# Side-chain swaps in an antibody Fv against a Listeria Knr4/Smi1-like domain-containing protein

Target, a Knr4/Smi1-like domain-containing protein from Listeria: MARNTKLARENGLSDAFIAIAEDGTGDLLCLRIGDSAELLREVYVWLHETCECEQIYRDLGEMIRMQE

Starting Fv, with heavy (HC) and light (LC) chains each numbered sequentially: VH: QVQLVQSGAEVKKPGASVKVSCKASGYNFTKYSIHWVRQAPGQGLEWMGTIHPRYGVTNYAQKFQGRVSMTRDTSTSTVYMELSSLRYEDTAVYYCARSYSIVSKSPSSPDVVYLDYWGQGTLVTVSS VL: QSVLTQPASVSGSPGQSITISCTGTSSDIGRNNYVSWYQQHPGKAPKLMIYENSKRASGVSSRFSGSKSGNTASLTISGLQAEDEADYYCFSEASDLSYVFGGGTKLTVL

This is the structural model for those sequences.
Amino acid sequence: MARNTKLARENGLSDAFIAIAEDGTGDLLCLRIGDSAELLREVYVWLHETCECEQIYRDLGEMIRMQE
Amino acid sequence: QVQLVQSGAEVKKPGASVKVSCKASGYNFTKYSIHWVRQAPGQGLEWMGTIHPRYGVTNYAQKFQGRVSMTRDTSTSTVYMELSSLRYEDTAVYYCARSYSIVSKSPSSPDVVYLDYWGQGTLVTVSS
Amino acid sequence: QSVLTQPASVSGSPGQSITISCTGTSSDIGRNNYVSWYQQHPGKAPKLMIYENSKRASGVSSRFSGSKSGNTASLTISGLQAEDEADYYCFSEASDLSYVFGGGTKLTVL
Repeated sequence: MARNTKLARENGLSDAFIAIAEDGTGDLLCLRIGDSAELLREVYVWLHETCECEQIYRDLGEMIRMQE
Repeated sequence: QVQLVQSGAEVKKPGASVKVSCKASGYNFTKYSIHWVRQAPGQGLEWMGTIHPRYGVTNYAQKFQGRVSMTRDTSTSTVYMELSSLRYEDTAVYYCARSYSIVSKSPSSPDVVYLDYWGQGTLVTVSS
Repeated sequence: QSVLTQPASVSGSPGQSITISCTGTSSDIGRNNYVSWYQQHPGKAPKLMIYENSKRASGVSSRFSGSKSGNTASLTISGLQAEDEADYYCFSEASDLSYVFGGGTKLTVL
């Protein structure tokens, strides 16, 4: 997690995101850091080609349920 | 270039189901969500839901919960929208559209979602 | 689900400027703050005109501009032309991963 986040930020991931997993295409699943340094519940994908994020899951519980 | 090509017009009876396809080309199909939007004759645009092709995650408007199912086939770069228990008021043109999403650095700043490319539309007519 | 309110119709003469409003609540336009606008000619699919409240999509004339203040987004078309006669829709996030269009505005160029 911390190493993947550091490498991703060197390649355009915003300081507001922490990488939590790789998706096998060069993209990363991320959580967002709130204004009080807390981790927000929403799960995003960071697209390495555009350096933009899209919200994919409402929370980690949804992500786990959808990965059957 | 980016293109979304939908299946042809359909005529269905009340109580039946319809499945509309939307084939994507000209971009990496798996990396962008697809929205479904319908428009009844003489009416405005109505958002129905989304599917993310890579993760298979769907989000449906409350109005369609229980009647709509969105699926995808990554091998053919195609998404599907199936609407069941059809009623006369489901007569509409059904569109697919590609989503573009930008999430800002600050959580107090808004996310950006917009529909940059649209399919040509599929007329579904529900009649006895 | 939140409703975005647009006037049902607006009209203007060639060369004039007009503004189409889109009013929501703090739980939609105010929460997300970003609106996109779509133009639809009869029998055609909608076309993206404005995104991020004010950015023009590729190939869209500079006569089109967008803005947002509080819970109201606005689309302004200057130098009206006959080809601008169409329906216009605003679009925004209504709640977490749920979206809504405004009711649409028919623009007539007289």

All structures and binding outcomes here came from computation, and none was measured.

## The HC loops around target D23, L47 and R32

Trial 1 combined HC Y32V, R54D and S104Y, which, according to the prediction, made the binder worse at holding the target. HC Y32 had rested against target L47, HC R54 had formed a salt bridge with target D23, and HC S104 had made a backbone hydrogen bond to target R32. The variant could not be placed reliably, so its contacts were unknown. An aspartate facing target D23 may have been repelled, but no swap was tested alone. The starting design remained the parent.

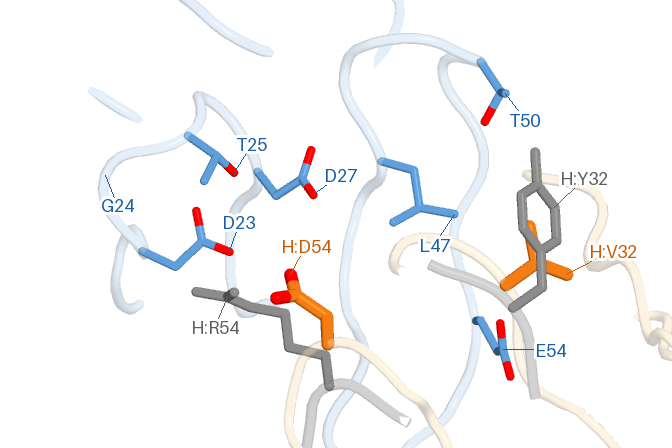
HC R54D and Y32V near target D23, D27 and L47, with old side chains gray, new ones orange and target residues blue. Throughout, dashed lines are the polar contacts of just the one model drawn; a bond that most other predictions lack is treated as absent in the text.

In trial 2, the predicted effect of HC K31H, S99H and K105D was much stronger binding. In CDR-H1, H31 kept the contact with target L47 but gave up the lysine's salt bridge to target D27, which HC R54 picked up. In CDR-H3, H99 lay against target E54, where serine had made no lasting contact. HC D105 hydrogen-bonded to target S14 and touched A16, whereas the lysine had only grazed target R32. Filling space and removing a positive charge near that arginine could both have helped, though the credit belonged to the set. All three swaps entered the parent.

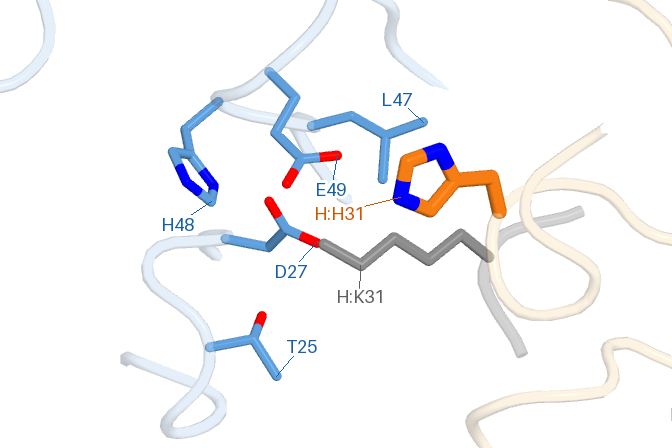
HC K31H beside target D27, L47 and E49.

Trial 3, HC D105E, was expected to weaken the complex. The glutamate lost target S14 and A16 and made a backbone hydrogen bond to target R32 instead. With the charge unchanged, the shorter reach of aspartate probably suited this spot better. The parent kept D105.

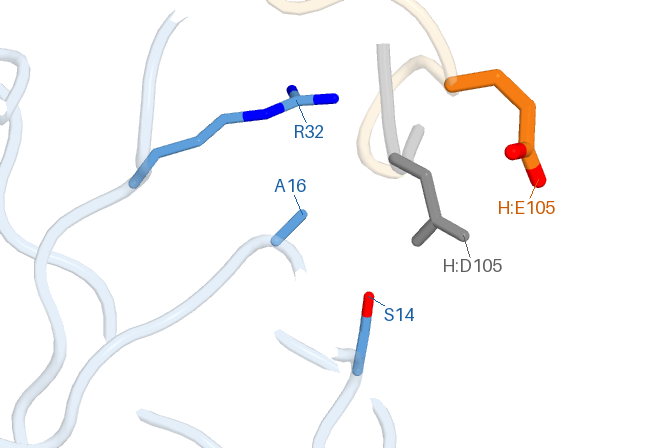
HC D105E with target S14, A16 and R32.

Applied to the parent in trial 4, HC Y55I strongly disfavored binding in the model. This CDR-H2 tyrosine had covered target L29, V45 and I56 while hydrogen-bonding to D23. Isoleucine touched only target I56 and Y57. The site apparently needed both a broad ring for the hydrophobic patch and a polar tip for the acid at its edge, and Y55 stayed.

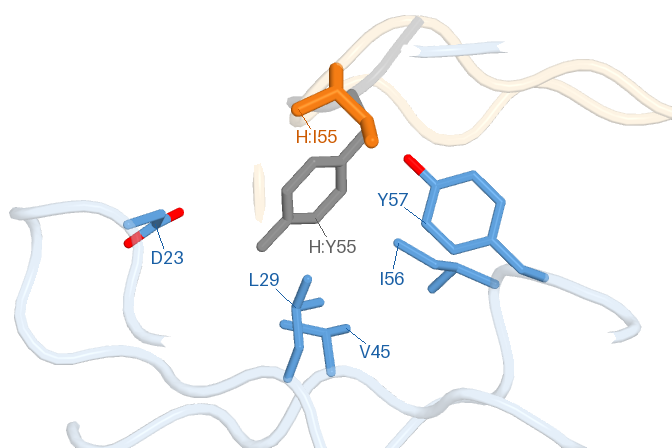
HC Y55I among target D23, L29, V45, I56 and Y57.

## Around target R58 and the neighboring strand

With HC N59Y in trial 5, predicted engagement of the target intensified. The CDR-H2 asparagine had offered a hydrogen bond to target R58. Tyrosine lay against target R58 and the helix residues E62 and M66, and hydrogen-bonded to E62 and the backbone of I56. The larger side chain seemed to tie strand and helix into the same binding surface. Y59 joined the parent.

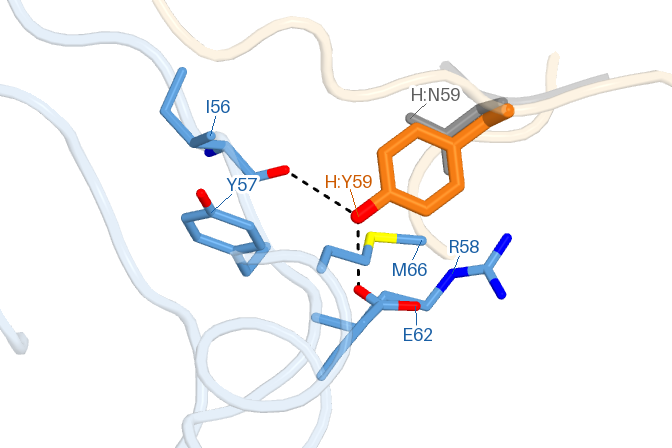
HC N59Y with target I56, R58, E62 and M66.

After LC D96R in trial 6, modelled binding remained comparable. The CDR-L3 aspartate had paired with target R41 while sitting near the like-charged E42. Arginine paired with target E42 instead, added a hydrogen bond to Y44, and kept those to Q55 and R58. With opposite charges adjacent on the target, the reversal probably just traded one partner for another. The parent kept D96.

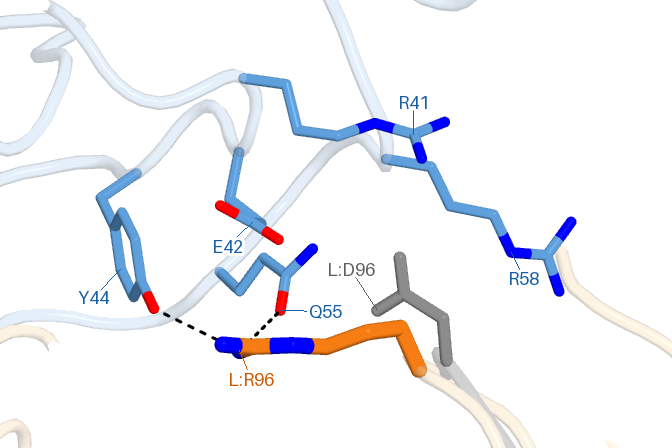
LC D96R beside target R41, E42, Y44, Q55 and R58.

Trial 7 brought HC S33P, V57I and P107I, which were predicted to make the binder far worse at holding the target. HC S33 had made hydrogen bonds to target E54, one involving backbone, while proline merely touched it. HC I57 kept target Y57 and M66 but lost I56, and HC I107 exchanged target G34 for L40 while staying on R32 and D35. Proline has neither a hydroxyl nor a backbone NH, making S33P a plausible but unproven culprit. None of the swaps was kept.

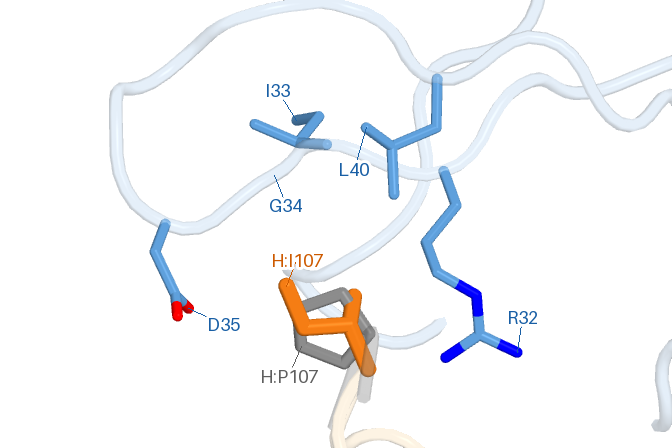
HC P107I near target R32, G34, D35 and L40.

The computed effect of HC Y59V, in trial 8, was much weaker binding. Valine still touched target R58 but lost E62, M66 and the hydrogen bond to the I56 backbone. A short hydrophobic group apparently could not replace the tyrosine's reach and hydroxyl, so the parent stood.

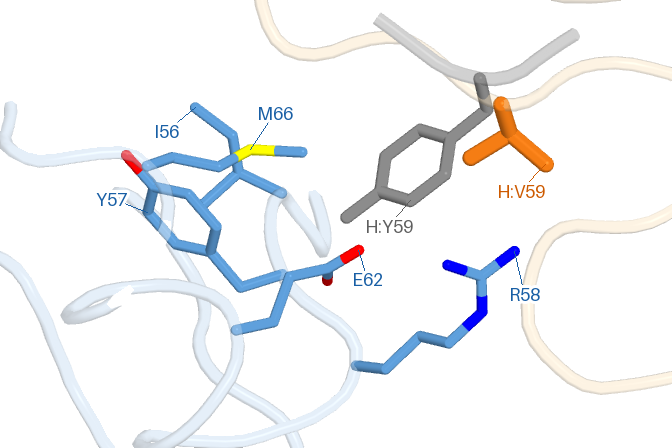
HC Y59V with target I56, R58, E62 and M66.

## Target E52 and the CDR-H2 surface

Trial 9, HC Y100R, was expected to strengthen the complex. This CDR-H3 tyrosine had leaned on target E52 and hydrogen-bonded to it, and arginine formed a salt bridge there instead. Elsewhere, HC H31 gained a hydrogen bond to target E49, while HC R54 left target D27 and regained a bond to the D23 backbone. A positive charge plausibly suited this acidic stretch. R100 was carried into the parent.

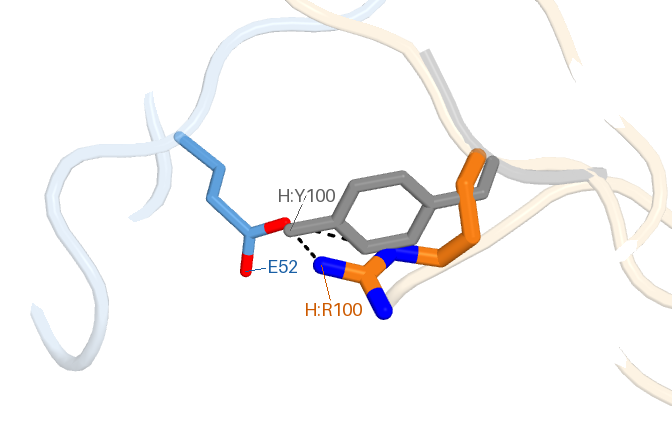
HC Y100R next to target E52.

Applied to that parent in trial 10, HC Y59D disfavored binding in the prediction. Aspartate formed a salt bridge with target R58, but sat near the negative E62 and lost the ring's packing. HC Y55 also slipped off target L29 and V45. The ion pair seemed too little compensation, and the swap was dropped.

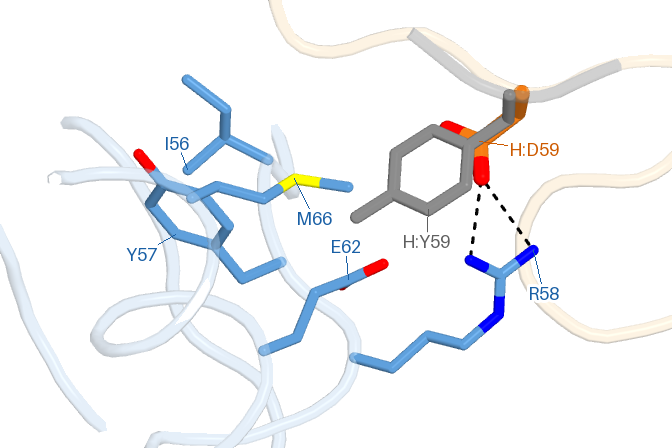
HC Y59D near target R58, E62 and M66.

With HC Y32R, Y59N and S101L in trial 11, computed engagement of the target waned sharply. HC R32 replaced a hydrogen bond and packing at target E52 with a salt bridge. HC N59 fell back to its hydrogen bond with target R58, and HC L101 touched target E54 but lost serine's bond to the C53 backbone. Undoing trial 5 probably contributed, while the cost of the other swaps could not be separated. The parent was unchanged.

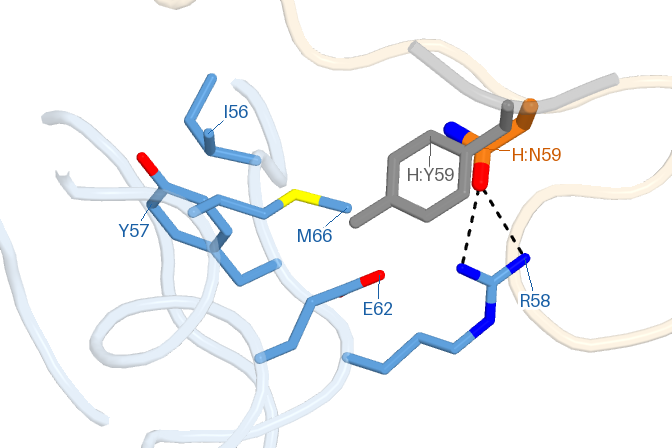
HC Y59N with target I56, R58, E62 and M66.

After HC R54Y, T58S and Y59V in trial 12, predicted binding deteriorated greatly. HC Y54 gave up the salt bridge to target D23 but hydrogen-bonded to D23 and D27 and reached V45 and L47. HC S58 lost a marginal contact with target M66, and HC V59 scarcely reached target R58. Y59V alone had been very costly in trial 8, so this result said little about Y54. All three were discarded.

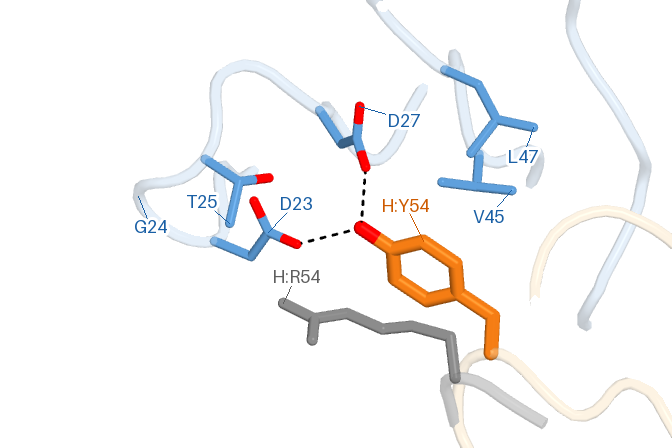
HC R54Y among target D23, D27, V45 and L47.

## Near target R32 and R58

According to the prediction for trial 13, HC D111E made the binder no better or worse at holding the target. The CDR-H3 aspartate had a salt bridge to target R32 and a hydrogen bond to Y44, whereas glutamate only brushed target Y44 and Q55. The contacts did not explain why that loss was tolerated. The parent kept D111.

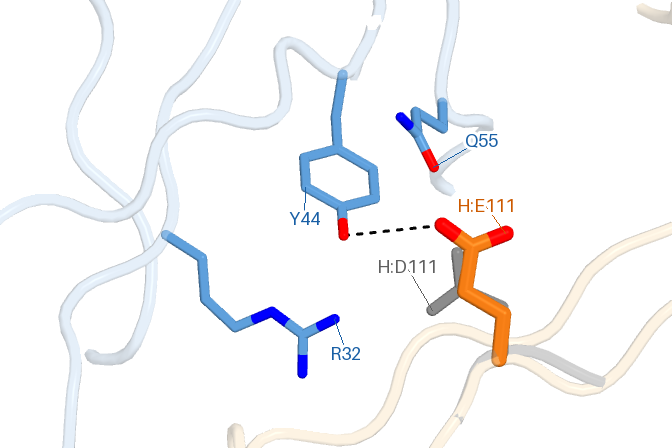
HC D111E with target R32, Y44 and Q55.

In trial 14, HC S106R left predicted binding neither stronger nor weaker. Both residues made a backbone hydrogen bond to target R32, and arginine added nothing, suggesting that the side chain mattered little here. S106 stayed.

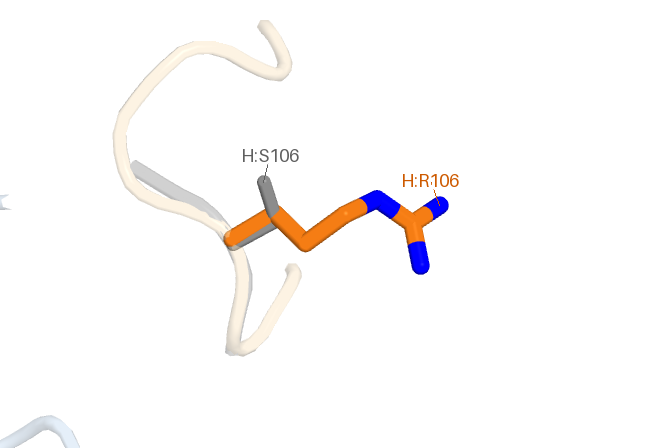
HC S106R, with no target residue close enough to be drawn.

Trial 15, HC Y59E, was expected to weaken the complex greatly. Like aspartate, glutamate paired with target R58 but lost the tyrosine's contacts with I56, E62 and M66. Again, charge seemed a poor substitute for the ring and hydroxyl, and the parent was retained.

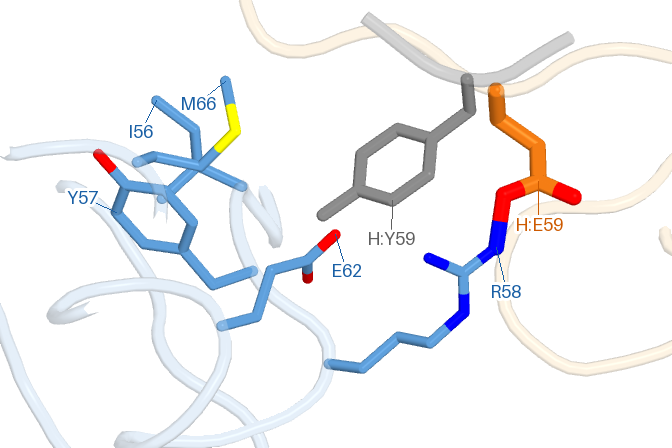
HC Y59E near target I56, R58, E62 and M66.

## What the target wants from a binder

The best design came from trial 9 and carried HC K31H, N59Y, S99H, Y100R and K105D. It was predicted to bind far better than the start, with a confidently modelled interface.

Its sequence: VH: QVQLVQSGAEVKKPGASVKVSCKASGYNFTHYSIHWVRQAPGQGLEWMGTIHPRYGVTYYAQKFQGRVSMTRDTSTSTVYMELSSLRYEDTAVYYCARHRSIVSDSPSSPDVVYLDYWGQGTLVTVSS VL: QSVLTQPASVSGSPGQSITISCTGTSSDIGRNNYVSWYQQHPGKAPKLMIYENSKRASGVSSRFSGSKSGNTASLTISGLQAEDEADYYCFSEASDLSYVFGGGTKLTVL

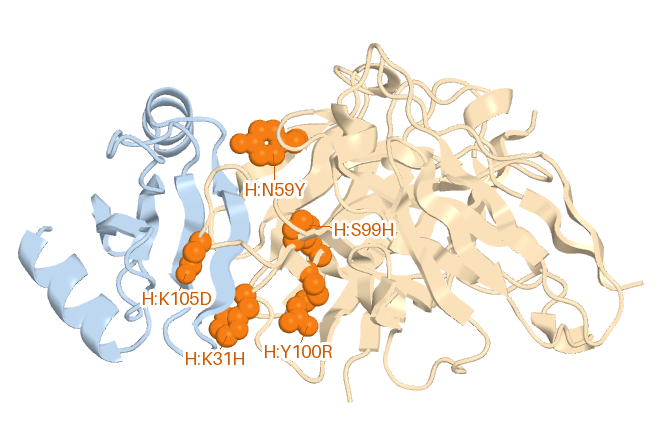
The final complex, with the target pale blue, the binder pale orange and side chains that differ from the start as orange spheres.

The predictions most clearly favored tyrosines at HC 55 and 59, each combining broad packing with hydrogen bonding. The first covered target L29, V45 and I56 and bonded to D23, while the second spanned target I56, R58, E62 and M66. They also favored arginine at HC 100 facing target E52, and aspartate over glutamate at HC 105 beside target S14. Histidines at HC 31 and 99 were supported only as a set with D105.

HC Y32, S33, R54 and S101 supplied polar contacts to target E52, E54, D23 and the C53 backbone, respectively. They looked worth keeping, though each was changed only in combinations. LC 96, HC 106 and HC 111 each tolerated the one alternative tried. The main things the predictions argued against were isoleucine at HC 55 and smaller side chains at HC 59, even acidic ones that gained a salt bridge to target R58.